# Mutating a minibinder against a pyridoxamine 5'-phosphate oxidase family protein

The target is a pyridoxamine 5'-phosphate oxidase family protein from Thermoplasmata.

Target sequence: MATIPANVIEKLNAPGTVKVLATADKAGQPHAIVCGSIISPSPDKMVVGEVLMHKSAANMAENPKATFMIAAGMEAYEIDVKNPVRVTEGPMLDAMNKEMEAIHLHANALWVFDVDAVYDQGANPKAGTKIA

Starting minibinder: MSEEEYKKFYEKVRKKAVKFMRKTFKKRGVKDIDKELKKILKKMSSKENEEFFRIQLKIKKKTGSVSRLNFLIFLALLME

Structure prediction before any mutation:
């Protein structure tokens, strides 16, 4: 079981970090979105809210391959994930939608993932190195 | 960070967790809420989760707060 290193979790939670979800359809066509609802609720999990998400959600339904990218300044980390689960009811979704109400948005679901691998992808000589 | 600082932080986290979980189990109609709480609190105190809470305290010290959404989703995952 892969877990996200502490410094990457700190970056995930830092203001100003850009968070991207990358998915692909069954033919392999990539699709990437910036999404503020991307969180890590535990070191082995990634979660994203399905908010105004059409192509990414369709991709995840037919292709379980997904990656999160987080970036700030010269730092960037790739978080490869597996076992996507779409959650359409319950306390996780309720908590997400309570947060979304403040900005007049609605999540139809949450997507929950297991962490598979973490890579340093920053602007440094170690770029491409697997760190978890 | 000091062990006293962590203990104080964790005690606040535990109180908030108990409050949220009791409410959730009551809504679900759980027969023995205290038994389910005991199970989850045991998981919450594991070494893996302790390490995660120490990271959250570090984030709180740097930024002034921790994400309520992260915490609630963490709890919801534990209750499954």
């Amino acid at each position: 079981m892969a877990t996200i290193p502490a410094n990457v979790i700190e970056k995930l939670n830092a203001p100003g970090t850009v968070k991207v979800l990358a998915t692909a359809d069954k033919a392999g066509q990539p699709h990437a979105i910036v999404c503020g609802s991307i969180i890590s609720p535990s070191p082995d999990k990634m979660v994203v809210g399905e908010v105004l998400m059409h192509k990414s959600a369709a991709n995840m339904a037919e292709n379980p391959k997904a990656t999160f990218m987080i970036a700030a300044g010269m730092e960037a980390y790739e978080i490869d994930v597996k076992n996507p689960v779409r959650v359409t009811e319950g306390p996780m979704l309720d908590a997400m939608n309570k947060e979304m109400e403040a900005i007049h948005l609605h999540a139809n679901a949450l997507w929950v993932f297991d962490v598979d691998a973490v890579y340093d992808q920053g602007a440094n000589p170690k770029a491409g190195t697997k760190i978890a | 960070m000091s062990e006293e600082e962590y203990k104080k932080f964790y005690e606040k986290v535990r109180k908030k967790a108990v409050k949220f979980m009791r409410k959730t189990f009551k809504k679900r109609g759980v027969k023995d809420i205290d038994k389910e709480l005991k199970k989850i609190l045991k998981k919450m105190s594991s070494k893996e989760n302790e390490e995660f809470f120490r990271i959250q305290l570090k984030i709180k010290k740097k930024t002034g707060s921790v994400s309520r959404l992260n915490f609630l989703i963490f709890l919801a995952l534990l209750m499954e």

All structures and binding outcomes described here are computed predictions, not measurements.

## Step 1: I55→V + N70→L

This pair is predicted to diminish binding, so the starting sequence remains the working design. Binder I55, on helix 3, rests against target A6 and I9, while N70, on helix 4, hydrogen-bonds to target N13 and touches I39. The variant cannot be placed reliably, but valine's shorter reach and leucine's lack of a polar side-chain group are both plausible costs.

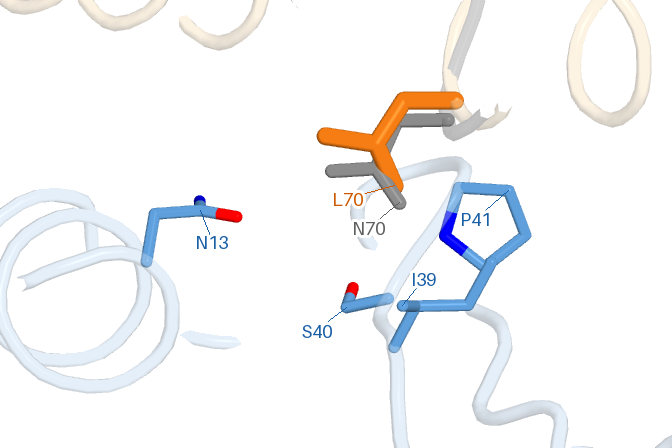
N70→L near target N13, I39, S40 and P41, with the old side chain gray, the new one orange and target residues blue. These views use one predicted model apiece and draw its polar contacts as dashes; a bond that most other predictions lack is treated as absent in the text.

## Step 2: I59→V + L77→A

The variant scores below the working design and is dropped. Binder I59, on helix 3, lies against target E10 and N13, and L77, on helix 4, covers target P41 and M92. No dependable binding geometry emerges. Both mutations shrink a nonpolar side chain, which may leave these surfaces poorly covered.

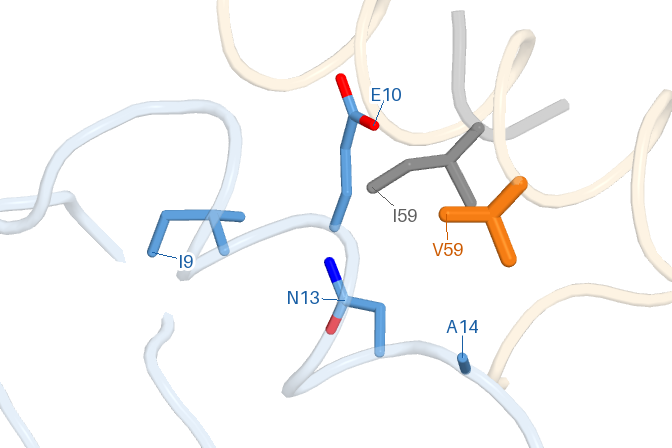
I59→V beside target I9, E10, N13 and A14.

## Step 3: R28→Y + N70→Q

Together these mutations are predicted to boost binding, and both enter the working design. On binder helix 1, R28 only grazes target P91, whereas tyrosine lies against G90 and P91 and hydrogen-bonds to D94. Glutamine, one methylene longer than asparagine, exchanges the bond to target N13 for one to the backbone of P41.

Elsewhere, binder K27 gains a salt bridge to target D94 and binder R68 settles against target E99, although binder K23 approaches the like-charged target K98. Aromatic rings pair well with proline, which may explain the gain, but neither mutation is tested alone.

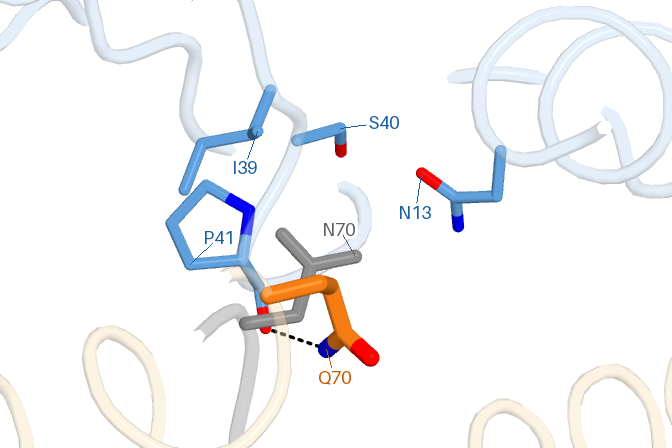
N70→Q with target N13, I39, S40 and P41.

## Step 4: T63→Y + R68→H

Predicted binding diminishes, and neither mutation is kept. Binder T63, on helix 3, touches target P15. R68, on helix 4, forms a salt bridge with target E99, despite lying near K98. The new contacts are uncertain, but a short, mostly neutral histidine would probably forfeit that bridge, and tyrosine may be too bulky beside P15.

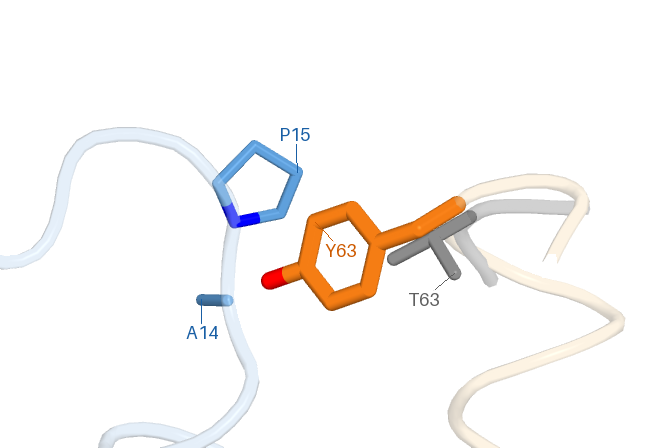
T63→Y next to target A14 and P15.

## Step 5: I55→S + Q70→D

This combination scores far below the working design and is rejected. Binder I55 supplies nonpolar contact with target A6 and I9, and binder Q70 bonds to the backbone of target P41. Without a trustworthy model of the variant, the explanation rests on chemistry: serine offers little hydrophobic surface, and a charged aspartate side chain cannot donate a hydrogen bond to a backbone carbonyl.

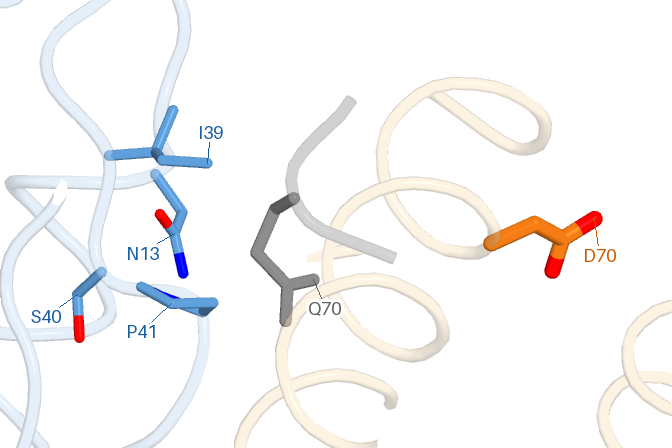
Q70→D, laid onto the earlier design's pose, near target N13, I39, S40 and P41.

## Step 6: Y28→V + L72→M

These changes are predicted to diminish binding and are set aside. Valine keeps none of the tyrosine's steady contacts with target G90, P91 and D94. On binder helix 4, methionine merely brushes target A95, where leucine sits closely. The bridge from binder K27 to target D94 also disappears, as does the packing of binder R68 against target E99. New contacts from binder L69 to target A95 and binder F74 to target S42 apparently do not compensate.

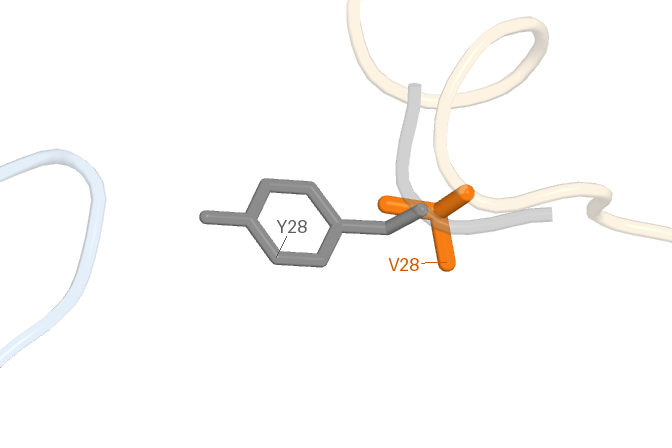
Y28→V, with the old binder laid onto the new pose and no target residue close enough to draw.

## Step 7: F52→S + R68→H

The result falls far below the working design, which is retained. Binder F52, on helix 3, spans target I9, P41, S42 and P43, while binder R68 pairs with target E99. The variant's position on the target is unresolved. R68→H also appears in step 4, so the steeper fall here hints at a cost of losing the phenyl ring, without isolating it.

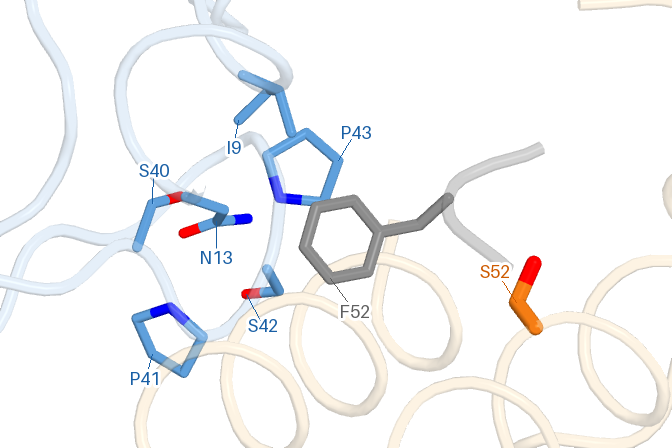
F52→S, superposed on the earlier design's pose, with target I9, P41, S42 and P43.

## Step 8: K27→R + I59→T

Binding is predicted to diminish, so this pair is not carried forward. Binder K27 bridges to target D94, and binder I59 contacts target E10 and N13. The prediction does not settle where their replacements sit. Arginine preserves the charge with a different geometry, while threonine gives up nonpolar bulk, and either could matter.

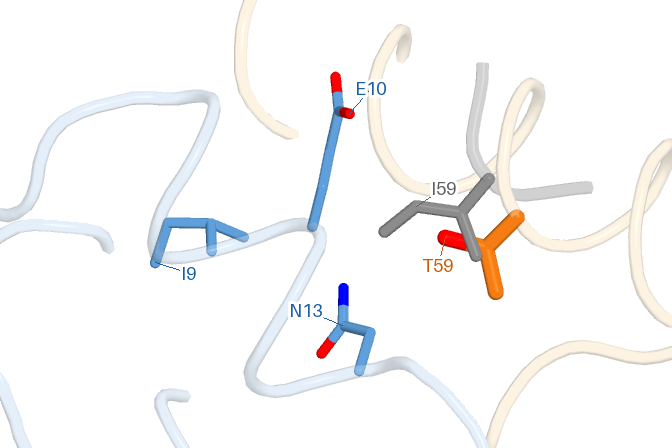
I59→T alongside target I9, E10 and N13.

## Step 9: F52→Y + E80→K

A large drop in predicted binding rules this variant out. Binder F52 sits against target I9 and the P41 loop, and the binder's terminal E80 touches target M92. No reliable complex is obtained. The added hydroxyl may be hard to accommodate, or the charge reversal may be unfavorable, but the earlier contacts cannot distinguish these possibilities.

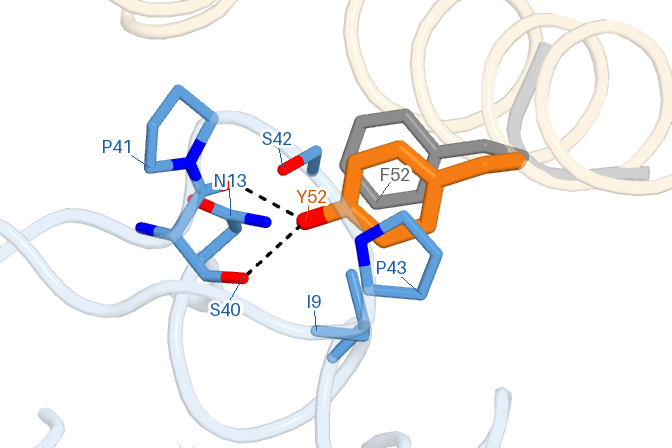
F52→Y among target I9, N13, P41, S42 and P43.

## Step 10: I59→W + M79→E

With these mutations the binder scores below the working design, and both are discarded. Binder I59 fits against target E10 and N13, whereas M79, on helix 4, only skims target P91. The variant's placement is doubtful. Tryptophan may overfill a site suited to isoleucine, and glutamate would bring a charge near a nonpolar ring.

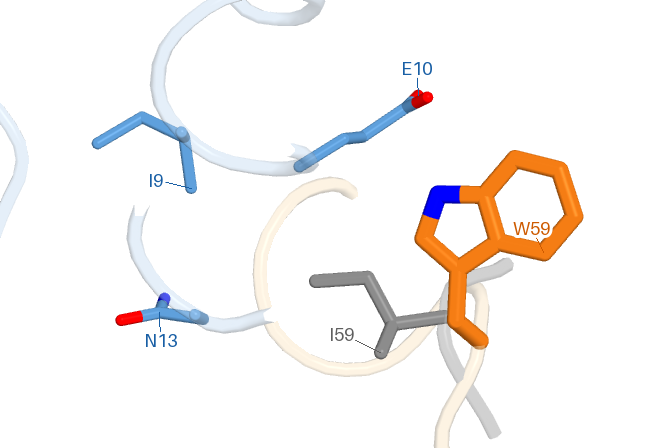
I59→W, laid onto the earlier design's pose, by target I9, E10 and N13.

## Step 11: L72→H + Y-for-L at 77 (L77→Y)

This pair is predicted to boost binding greatly, and both mutations join the working design. Histidine trades the leucine's contact with target A95 for a hydrogen bond to E99. Tyrosine retains the contacts with target P41 and M92 and extends to S42 and K45. Both the polar pairing and the broader ring plausibly help.

The rest of the interface adjusts too. Binder Y28 gains a hydrogen bond to the backbone of target G90, and binder I55 and Q70 reach target E10 and N13, respectively. Binder F52, however, loses contact with target I9, P41 and S42.

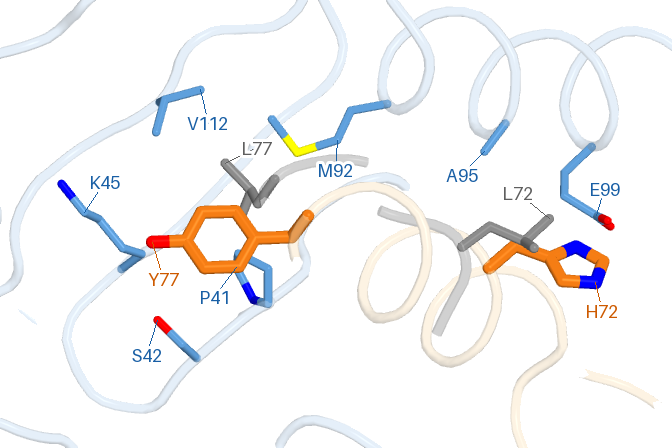
L77→Y and L72→H with target P41, S42, K45, M92, A95 and E99.

## Step 12: I73→M + E80→M

The double methionine variant scores above the working design and replaces it. On binder helix 4, M73 keeps the isoleucine's contacts with target I39, M92 and M96 but leaves A95. Binder M80 lies against target M92, which the glutamate by now scarcely reaches. Flexible nonpolar chains may conform well to this methionine-rich patch, although their separate contributions are unknown.

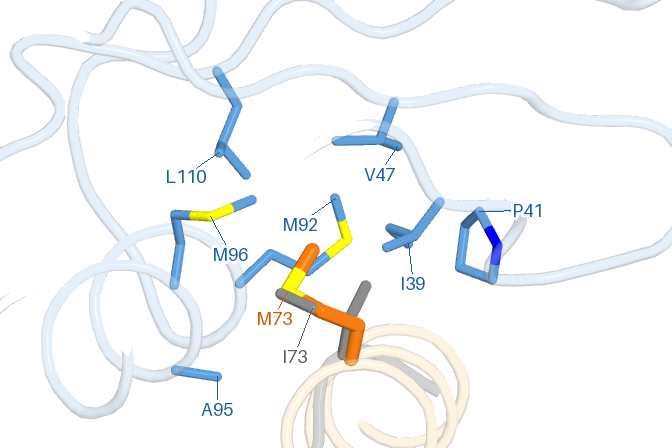
I73→M amid target I39, P41, M92, A95 and M96.

## Step 13: T24→L + K62→W

Predicted binding diminishes sharply, leaving the working design unchanged. Binder T24, on helix 1, touches target P91, and K62, on helix 3, forms a salt bridge with target E10. The new arrangement is uncertain, but tryptophan cannot supply the lysine's charge, and leucine may crowd the proline.

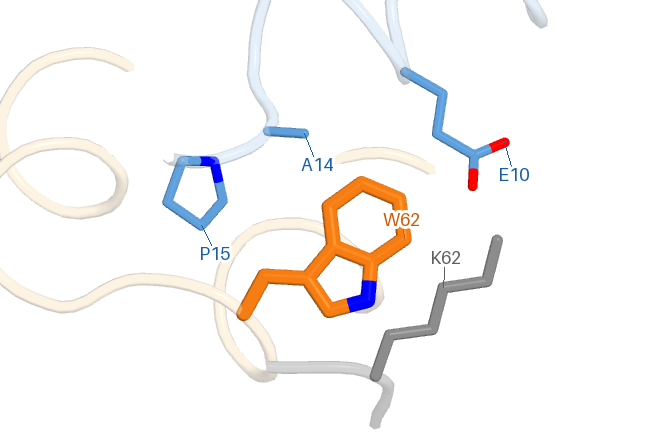
K62→W, superposed on the earlier design's pose, near target E10, A14 and P15.

## Step 14: K58→N + Y77→I

These mutations score far below the working design and are not adopted. Binder K58, on helix 3, lies along target E10 and pairs with its charge, while binder Y77 spans target P41, S42, K45 and M92. The variant has no well-defined placement. Presumably asparagine loses the salt bridge and isoleucine covers less surface than the ring.

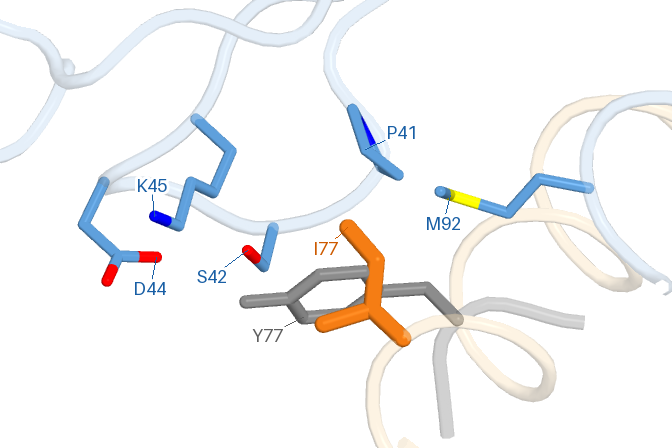
Y77→I facing target P41, S42, D44, K45 and M92.

## Step 15: K27→S + Y77→R

This variant is predicted to diminish binding and is passed over. Serine loses the lysine's salt bridge to target D94 and finds no lasting partner. Arginine keeps the contact with target P41 but not those with S42, M92 or K45, whose positive charge may repel it. Target P91 also loses binder T24 while gaining binder M80.

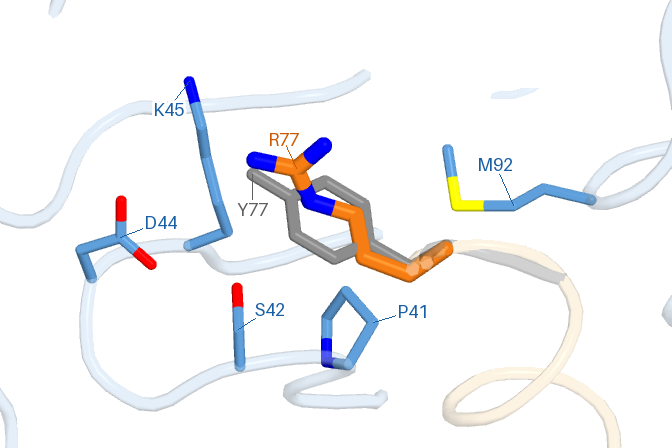
Y77→R beside target P41, S42, D44, K45 and M92.

## Step 16: L69→I + M73→I

The pair lands far below the working design and is rejected. On binder helix 4, I69 touches target I39, M96 and E99, just as leucine does. Restoring binder I73 keeps the methionine's partners and regains target A95, while binder T24 loses target P91. These modest differences do not explain so large a fall.

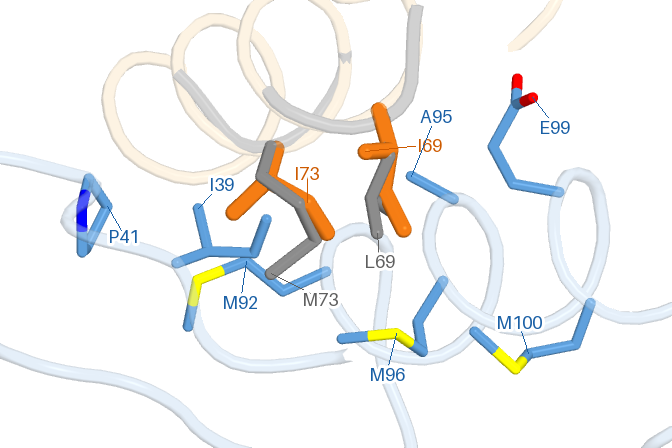
M73→I and L69→I with target I39, M92, A95, M96 and E99.

## Step 17: T24→I + L69→I

Binding is predicted to diminish steeply, and the working design stays. Binder position 24 still meets target P91, and position 69 still meets target I39, M96 and E99, so the contacts offer no explanation. L69→I is shared with step 16, suggesting that branching next to the backbone fits poorly here. However, position 24 also changes in the large loss of step 13, so either mutation could be responsible.

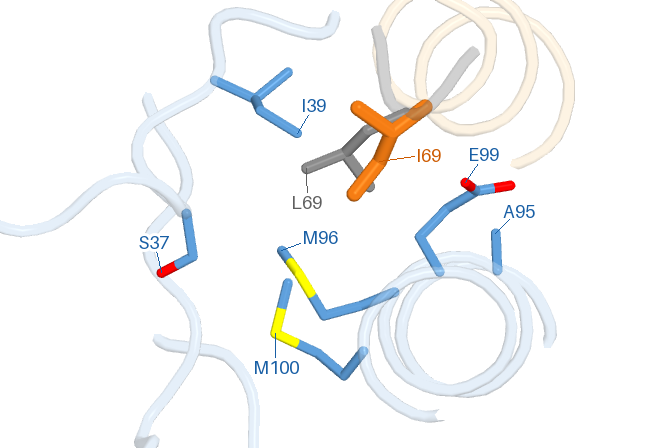
L69→I near target S37, I39, M96, E99 and M100.

## Step 18: Y28→I + I59→Y

This combination scores far below the working design and is not kept. Binder Y28 lies over target G90, P91 and D94, hydrogen-bonding to D94 and the G90 backbone, while binder I59 meets target E10 and N13. The variant cannot be positioned with confidence. Isoleucine lacks both the ring and the hydroxyl, and tyrosine at 59 may be the wrong shape.

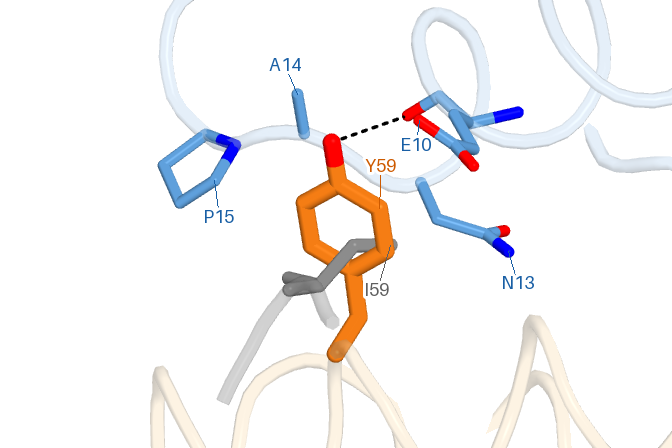
I59→Y next to target E10, N13, A14 and P15.

## The final design

The best design is the one reached in step 12. It carries R28→Y + N70→Q + L72→H + I73→M + L77→Y + E80→M, scores far above the start and has a confidently predicted interface.

Final sequence: MSEEEYKKFYEKVRKKAVKFMRKTFKKYGVKDIDKELKKILKKMSSKENEEFFRIQLKIKKKTGSVSRLQFHMFLAYLMM

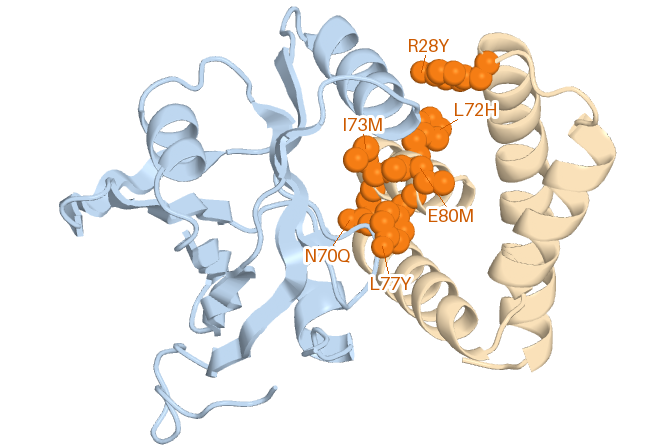
The whole final complex, with the target pale blue, the binder pale orange and side chains that differ from the start as orange spheres.

## What this target wants from a binder

The predictions favor a nonpolar center built on binder helix 4, with L69, M73, A76 and the terminal M80 covering target I39, P91, M92 and M96. They also favor two binder tyrosines: Y77 across target P41, S42, K45 and M92, and Y28 over target P91, hydrogen-bonding to G90 and D94. On helix 3, medium-sized aliphatic residues, I55 and I59, suit the target helix running from A6 to N13.

Around this center, the favored binder meets acidic residues with positive charges: K58 and K62 for target E10, K27 for target D94, and R68 for target E99. Binder H72 adds a hydrogen bond to E99, and Q70 bonds to the target backbone, at S40 in the final model.

Because mutations come in pairs, individual preferences remain inferences. With that limit, the predictions argue against removing these salt bridges, replacing either tyrosine, shrinking I55, making I59 smaller or bulkier, enlarging T24, placing isoleucine at 69 or losing the hydrogen-bond donor at 70. Changes to binder F52 also accompany large predicted losses, although it no longer contacts the target in the final model.